# Fitting a nanobody to a helical surface of Avd

The site on Avd, an archaeal diversity-generating retroelement protein, posed a problem of mixed chemistry. Helical glycines and leucines offered a shallow, nonpolar surface, but amides and charged side chains lay among them. A binder had to cover that surface while leaving the polar groups with partners or access to water.

Target sequence: MLFDLKLYKETYNFLLYIYPEINKFPKSDKYSLGEDIKKTTISLMSNIVLFSKHNENTLKEADKNLELLRIYIRLSFDLKIISFKKYEVISRQLNDIGNLLGGLLKQKI

Starting nanobody (VHH): DVQLQASGGGSVQAGGSLRLSCVASQNIFSTFASGWYRQVPGSQRERVALIHESVILYAGSVEGRFTISRDNAKNSIYLQMNNLKPEDSAVYYCRAAGRDDYWGQGTQVTVSS

All structures and outcomes described here were computed, and none was measured. Numbering runs sequentially along each chain, without an antibody numbering scheme. Every substitution was in the binder, and each variant was built on and compared with the incumbent, the best design up to that point.

## G98A

The G98A variant was predicted to bind far more weakly than the incumbent. Binder G98, in CDR3, had made a backbone hydrogen bond to target K106, and with alanine there was no reliable model of the complex. Alanine keeps the same backbone groups, so its methyl may have crowded the target or disfavored a loop conformation open to glycine.

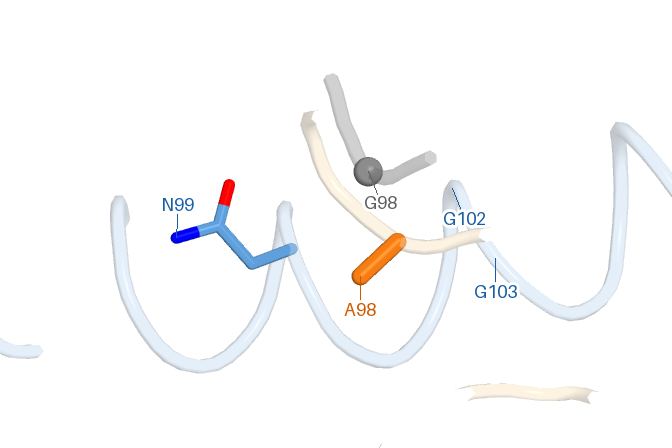
G98A beside target N99, G102 and G103, with the old side chain in gray, the new one in orange and target residues in blue. Here and below, any dashes link polar atoms that lie close in one sampled model; a bond that most other predictions lack is treated as absent in the text.

## E53F

The computed reading of E53F was a large loss in affinity. Binder E53, in CDR2, had rested against target L5, K6 and L100 while hydrogen bonding to the backbone of K6 and L7. The variant could not be placed with confidence. Phenylalanine might seem suited to the leucines, but it cannot replace a carboxylate's bonds to backbone amides, a likely reason for the loss.

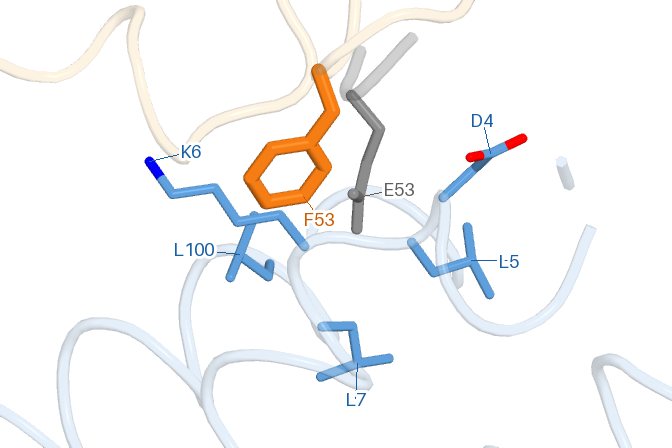
E53F laid onto the earlier pose, near target L5, K6, L7 and L100.

## F32S/G98N

In the F32S/G98N variant, the modelled hold on the target was much weaker, and no dependable pose emerged. Serine removed the CDR1 ring that had lain against target N99, while asparagine added a side chain at the glycine bonded to target K106. The earlier alanine result made binder position 98 a suspect, but the two effects could not be separated.

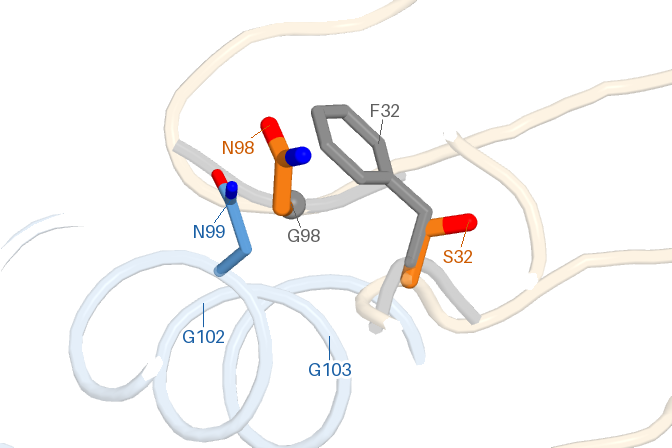
F32S/G98N laid onto the earlier pose, near target N99, G102 and G103.

## F32Y

For F32Y, the predicted verdict was a large loss. Binder F32 had packed against target N99, whereas the tyrosine variant had no trustworthy placement. The only addition was a hydroxyl, which may have lacked room or a polar partner, although the contacts did not establish why so small a change mattered so much.

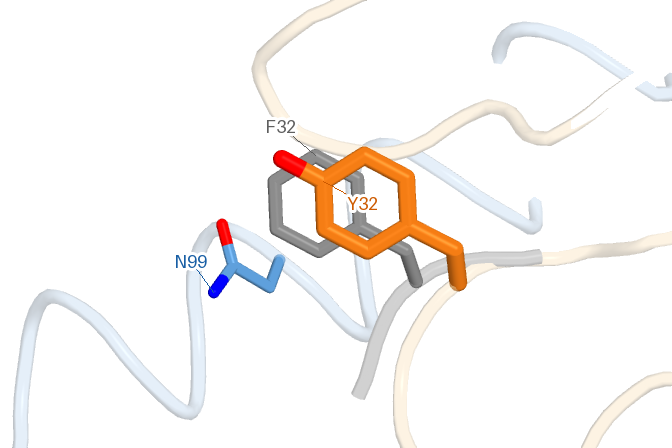
F32Y beside target N99.

## A33I/G98R

Against this target, A33I/G98R was expected to make a far worse binder. Binder A33, in CDR1, had sat against target G103 and Q107, and binder G98 had bonded to target K106. Replacing both small residues with large ones left no convincing complex. Crowding against the helix was plausible, but the isoleucine could not be judged apart from the arginine.

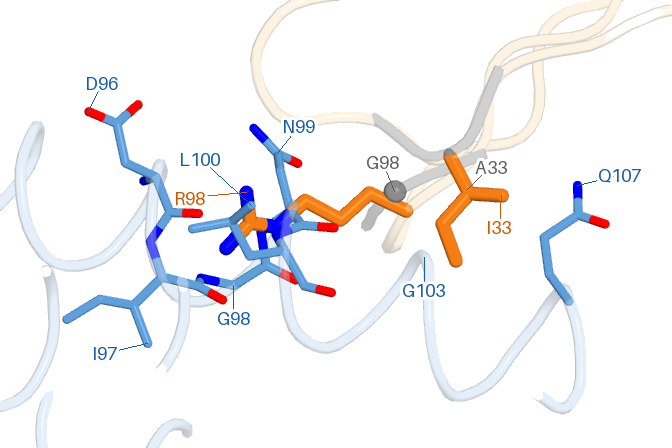
A33I/G98R laid onto the earlier pose, near target N99, L100, G103 and Q107.

## H52Y

Predicted binding of the H52Y variant fell far below that of the incumbent. Binder H52, in CDR2, had nestled among target L100, G103, L104 and I109 and hydrogen bonded to the backbone of L100. With tyrosine, the pose was uncertain. Histidine combines a compact ring with polar nitrogens, and the longer tyrosine probably could not reproduce both the fit and the bond.

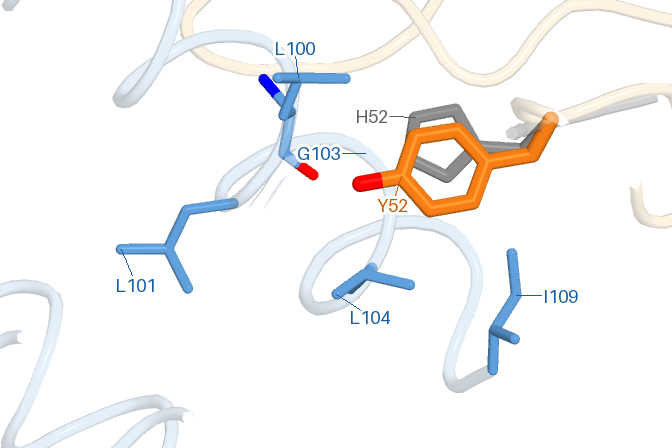
H52Y laid onto the earlier pose, among target L100, G103, L104 and I109.

## S30Y/V55I

The computed reading of S30Y/V55I was a gain in affinity. In CDR1, binder S30 had made a backbone hydrogen bond to target K6; Y30 instead packed against target D96 and hydrogen bonded to it. In CDR2, V55 had made no consistent contact, while I55 just grazed target I109.

Tyrosine offers an aspartate both a broad surface and a hydroxyl donor, and isoleucine extends a nonpolar side chain toward a nonpolar neighbor. Either could have helped, and neither was tested alone. Both were carried forward in the new incumbent.

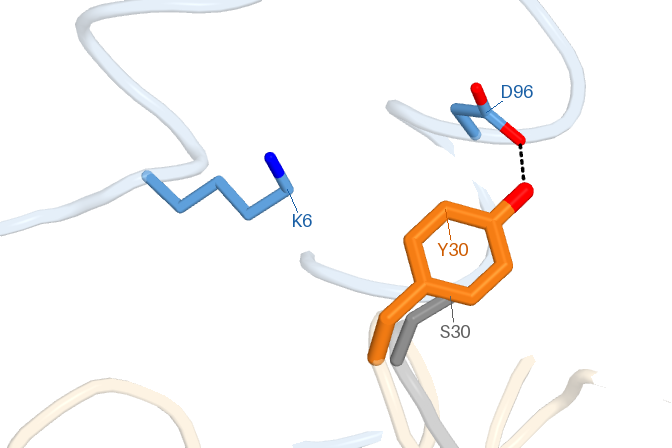
The S30Y substitution beside target K6 and D96.

## F32L/L50Y

With F32L/L50Y, the modelled grip on the target was far weaker. Binder F32 had covered target N99, and L50, in CDR2, had lain against target Q107 and I109. The variant shrank the first side chain and enlarged the second, and no reliable pose remained. Lost packing, crowding or both could have been responsible.

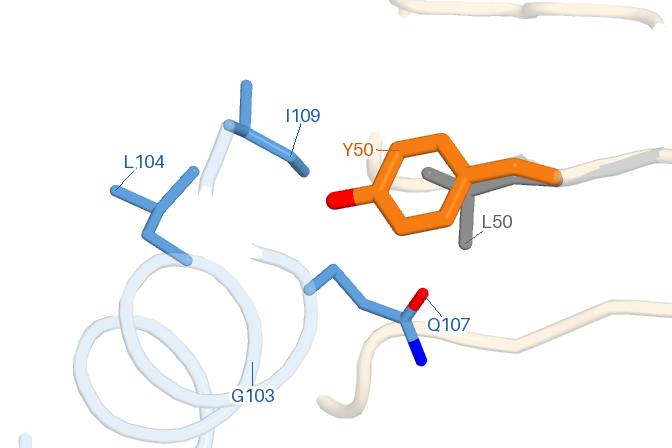
The L50Y substitution laid onto the earlier pose, near target G103, L104, Q107 and I109.

## L50K

For L50K, the predicted verdict was a loss. Where leucine had packed against target Q107 and I109, lysine only brushed them. Binder A33 also lost its contact with Q107, and framework residues Y37 and R47 lost their hydrogen bonds to it. Those two gained bonds to the backbone of target I109, and binder Y30 gained one to target E10.

The new bonds evidently did not compensate. Leucine's compact, nonpolar shape probably helped seat this end of the target in a way that a flexible, charged side chain could not.

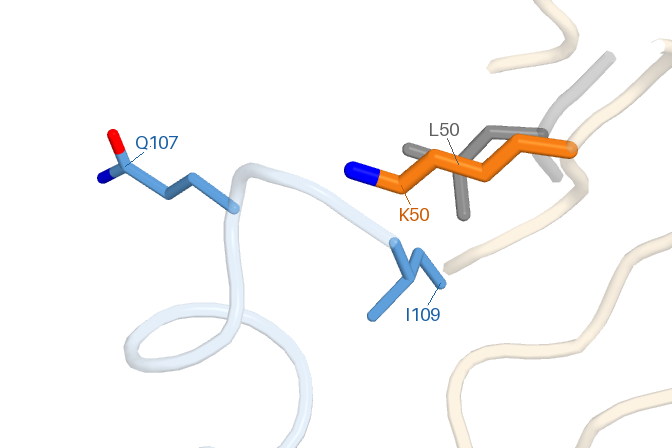
L50K beside target Q107 and I109.

## Y30S/F32K

Y30S/F32K made for a much worse binder in the prediction, with no credible pose. Restoring serine removed binder Y30's packing and hydrogen bond with target D96, while lysine replaced the ring against target N99. Serine had supported a bound pose in the starting design, which cast suspicion on the lysine without isolating its effect.

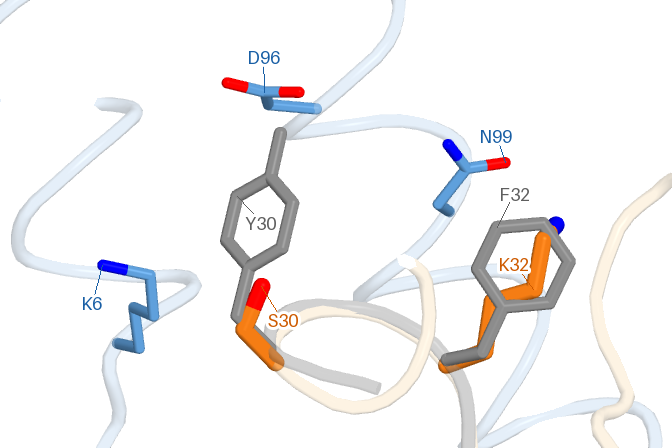
Y30S/F32K laid onto the earlier pose, near target K6, D96 and N99.

## R99S

The R99S variant was predicted to bind far less tightly than the incumbent and could not be confidently positioned. Binder R99, in CDR3, had stretched across target R70, G98 and N99, hydrogen bonded to target N95, and used its backbone to bond to target N99 and K106. Serine removed a positive charge close to target R70, but the long side chain's packing and polar reach apparently mattered more than that repulsion.

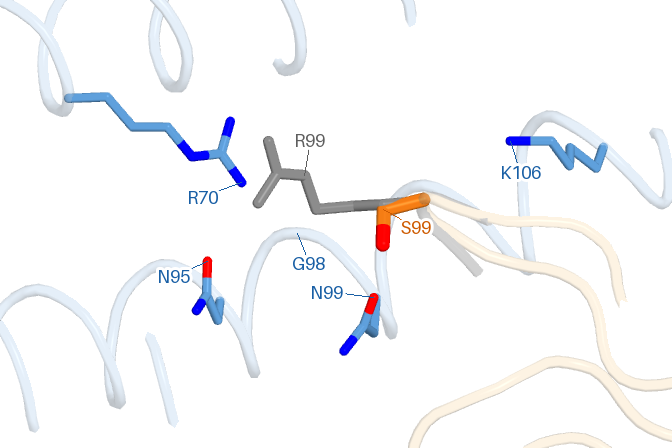
R99S laid onto the earlier pose, near target R70, N95, G98, N99 and K106.

## R95Q/R99D

The computed reading of R95Q/R99D was a steep drop in affinity, without a dependable model of the complex. Binder R95, in CDR3, had made only marginal contact with target Q107. Aspartate at binder position 99 offered a charge complementary to target R70 but, like serine, lacked arginine's reach. That shared shortness could explain the result, although R95Q may also have contributed.

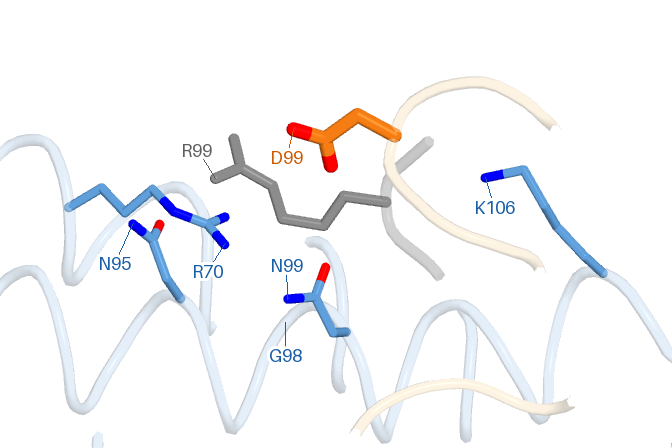
The R99D substitution laid onto the earlier pose, near target R70, N95, G98, N99 and K106.

## A97V

In the A97V variant, the modelled hold on the target was stronger. Binder A97, in CDR3, had touched target K106, and valine kept that contact while also reaching Q107. Elsewhere, binder I55 settled against target I109, and binder A33 lost contact with Q107.

Lysine and glutamine have hydrocarbon stems beneath their polar tips, and valine's extra methyl groups probably covered these more fully. A97V joined S30Y/V55I in the incumbent.

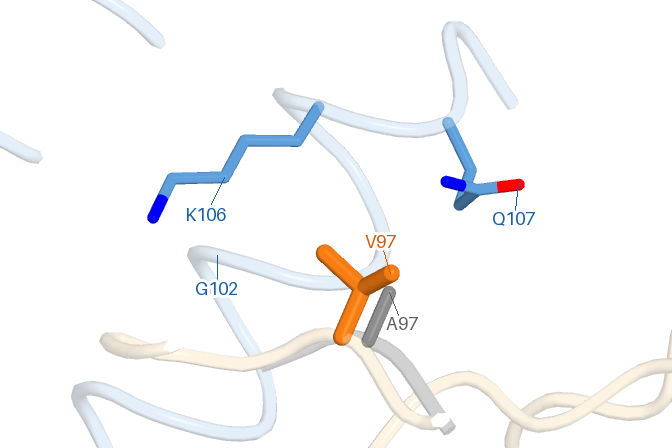
A97V beside target G102, K106 and Q107.

## F32L

For F32L, the predicted verdict was a heavy loss. With leucine replacing the ring against target N99, no reliable pose was found. This substitution could therefore have accounted for the earlier F32L/L50Y result, leaving the effect of L50Y unknown. Since tyrosine had also fared badly, neither hydrophobicity nor aromaticity seemed sufficient, and phenylalanine's particular shape probably mattered.

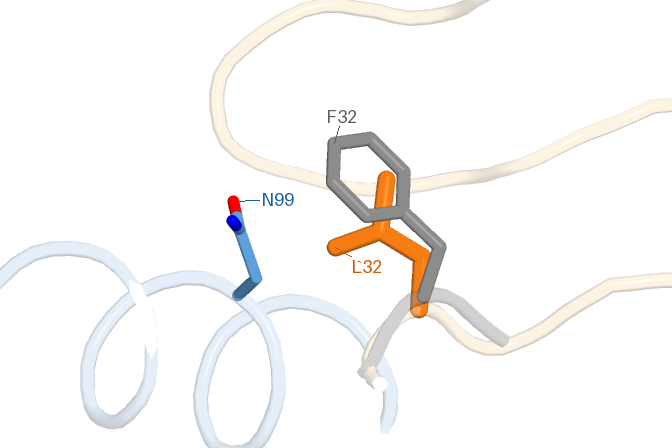
F32L laid onto the earlier pose, beside target N99.

## G98K

G98K was expected to make a far poorer binder. The glycine's backbone had bonded to target K106, and the lysine variant had no convincing placement. Repulsion from K106 was possible but would not explain the alanine result. Limited room or a need for glycine's backbone flexibility fitted all the replacements tried at this position.

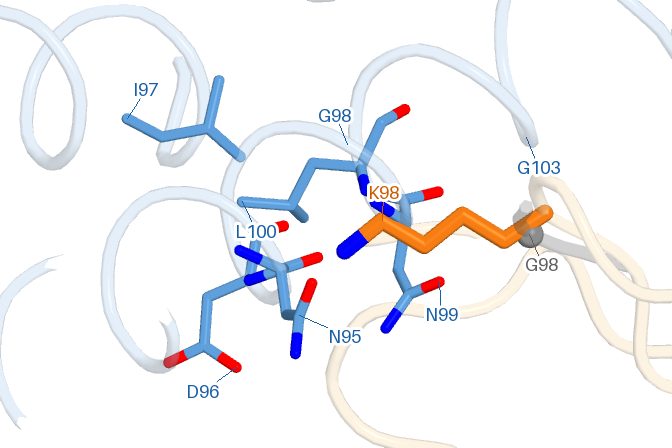
G98K laid onto the earlier pose, near target N95, D96, G98, N99, L100 and G103.

## T31L

Predicted binding of the T31L variant was on par with that of the incumbent. Binder T31, in CDR1, had rested on target D96 and L100, and leucine added contact with target N99. Neighboring binder Y30, however, lost both its packing and its hydrogen bond with D96. The changes may have cancelled, or those Y30 contacts may have contributed little. The incumbent kept threonine.

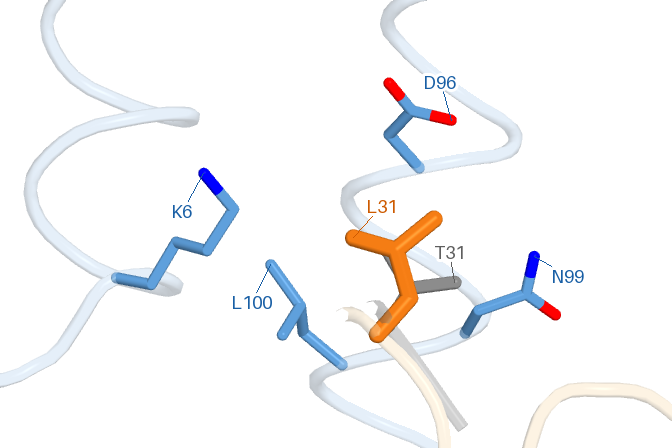
T31L beside target K6, D96, N99 and L100.

## The resulting design

The best design carried S30Y/V55I/A97V. It was predicted to bind far better than the starting nanobody, although confidence in its modelled interface was only moderate.

Final sequence: DVQLQASGGGSVQAGGSLRLSCVASQNIFYTFASGWYRQVPGSQRERVALIHESIILYAGSVEGRFTISRDNAKNSIYLQMNNLKPEDSAVYYCRAVGRDDYWGQGTQVTVSS

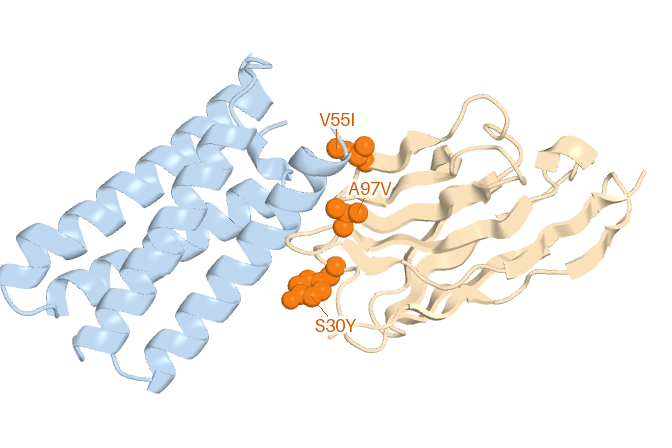
The final complex, with the target in pale blue, the binder in pale orange and the side chains that differ from the start as orange spheres.

## What the predictions favored at this site

The predictions favored keeping a closely fitted core. In the binder, that meant phenylalanine at 32 against target N99, histidine at 52 bonded to the backbone of target L100, and glutamate at 53 bonded to the backbone of target K6 and L7. It also meant glycine at 98 and a long arginine at 99, despite the nearby positive charge of target R70.

Near the target's C terminus, the models favored compact nonpolar side chains: binder L50 against target Q107 and I109, and binder V97 against target K106 and Q107. Framework Y37 and R47 supplied hydrogen bonds to Q107 but were never varied. Binder Y30 beside target D96 and I55 beside target I109 were favored as a pair, while position 31 accepted threonine or leucine.

The predictions argued against any side chain at binder position 98, shortening at 99, lysine at 50, larger aromatic residues at 52 or 53, and even conservative changes at 32. They favored adding contact around the core while preserving its shape and its hydrogen bonds to the target backbone.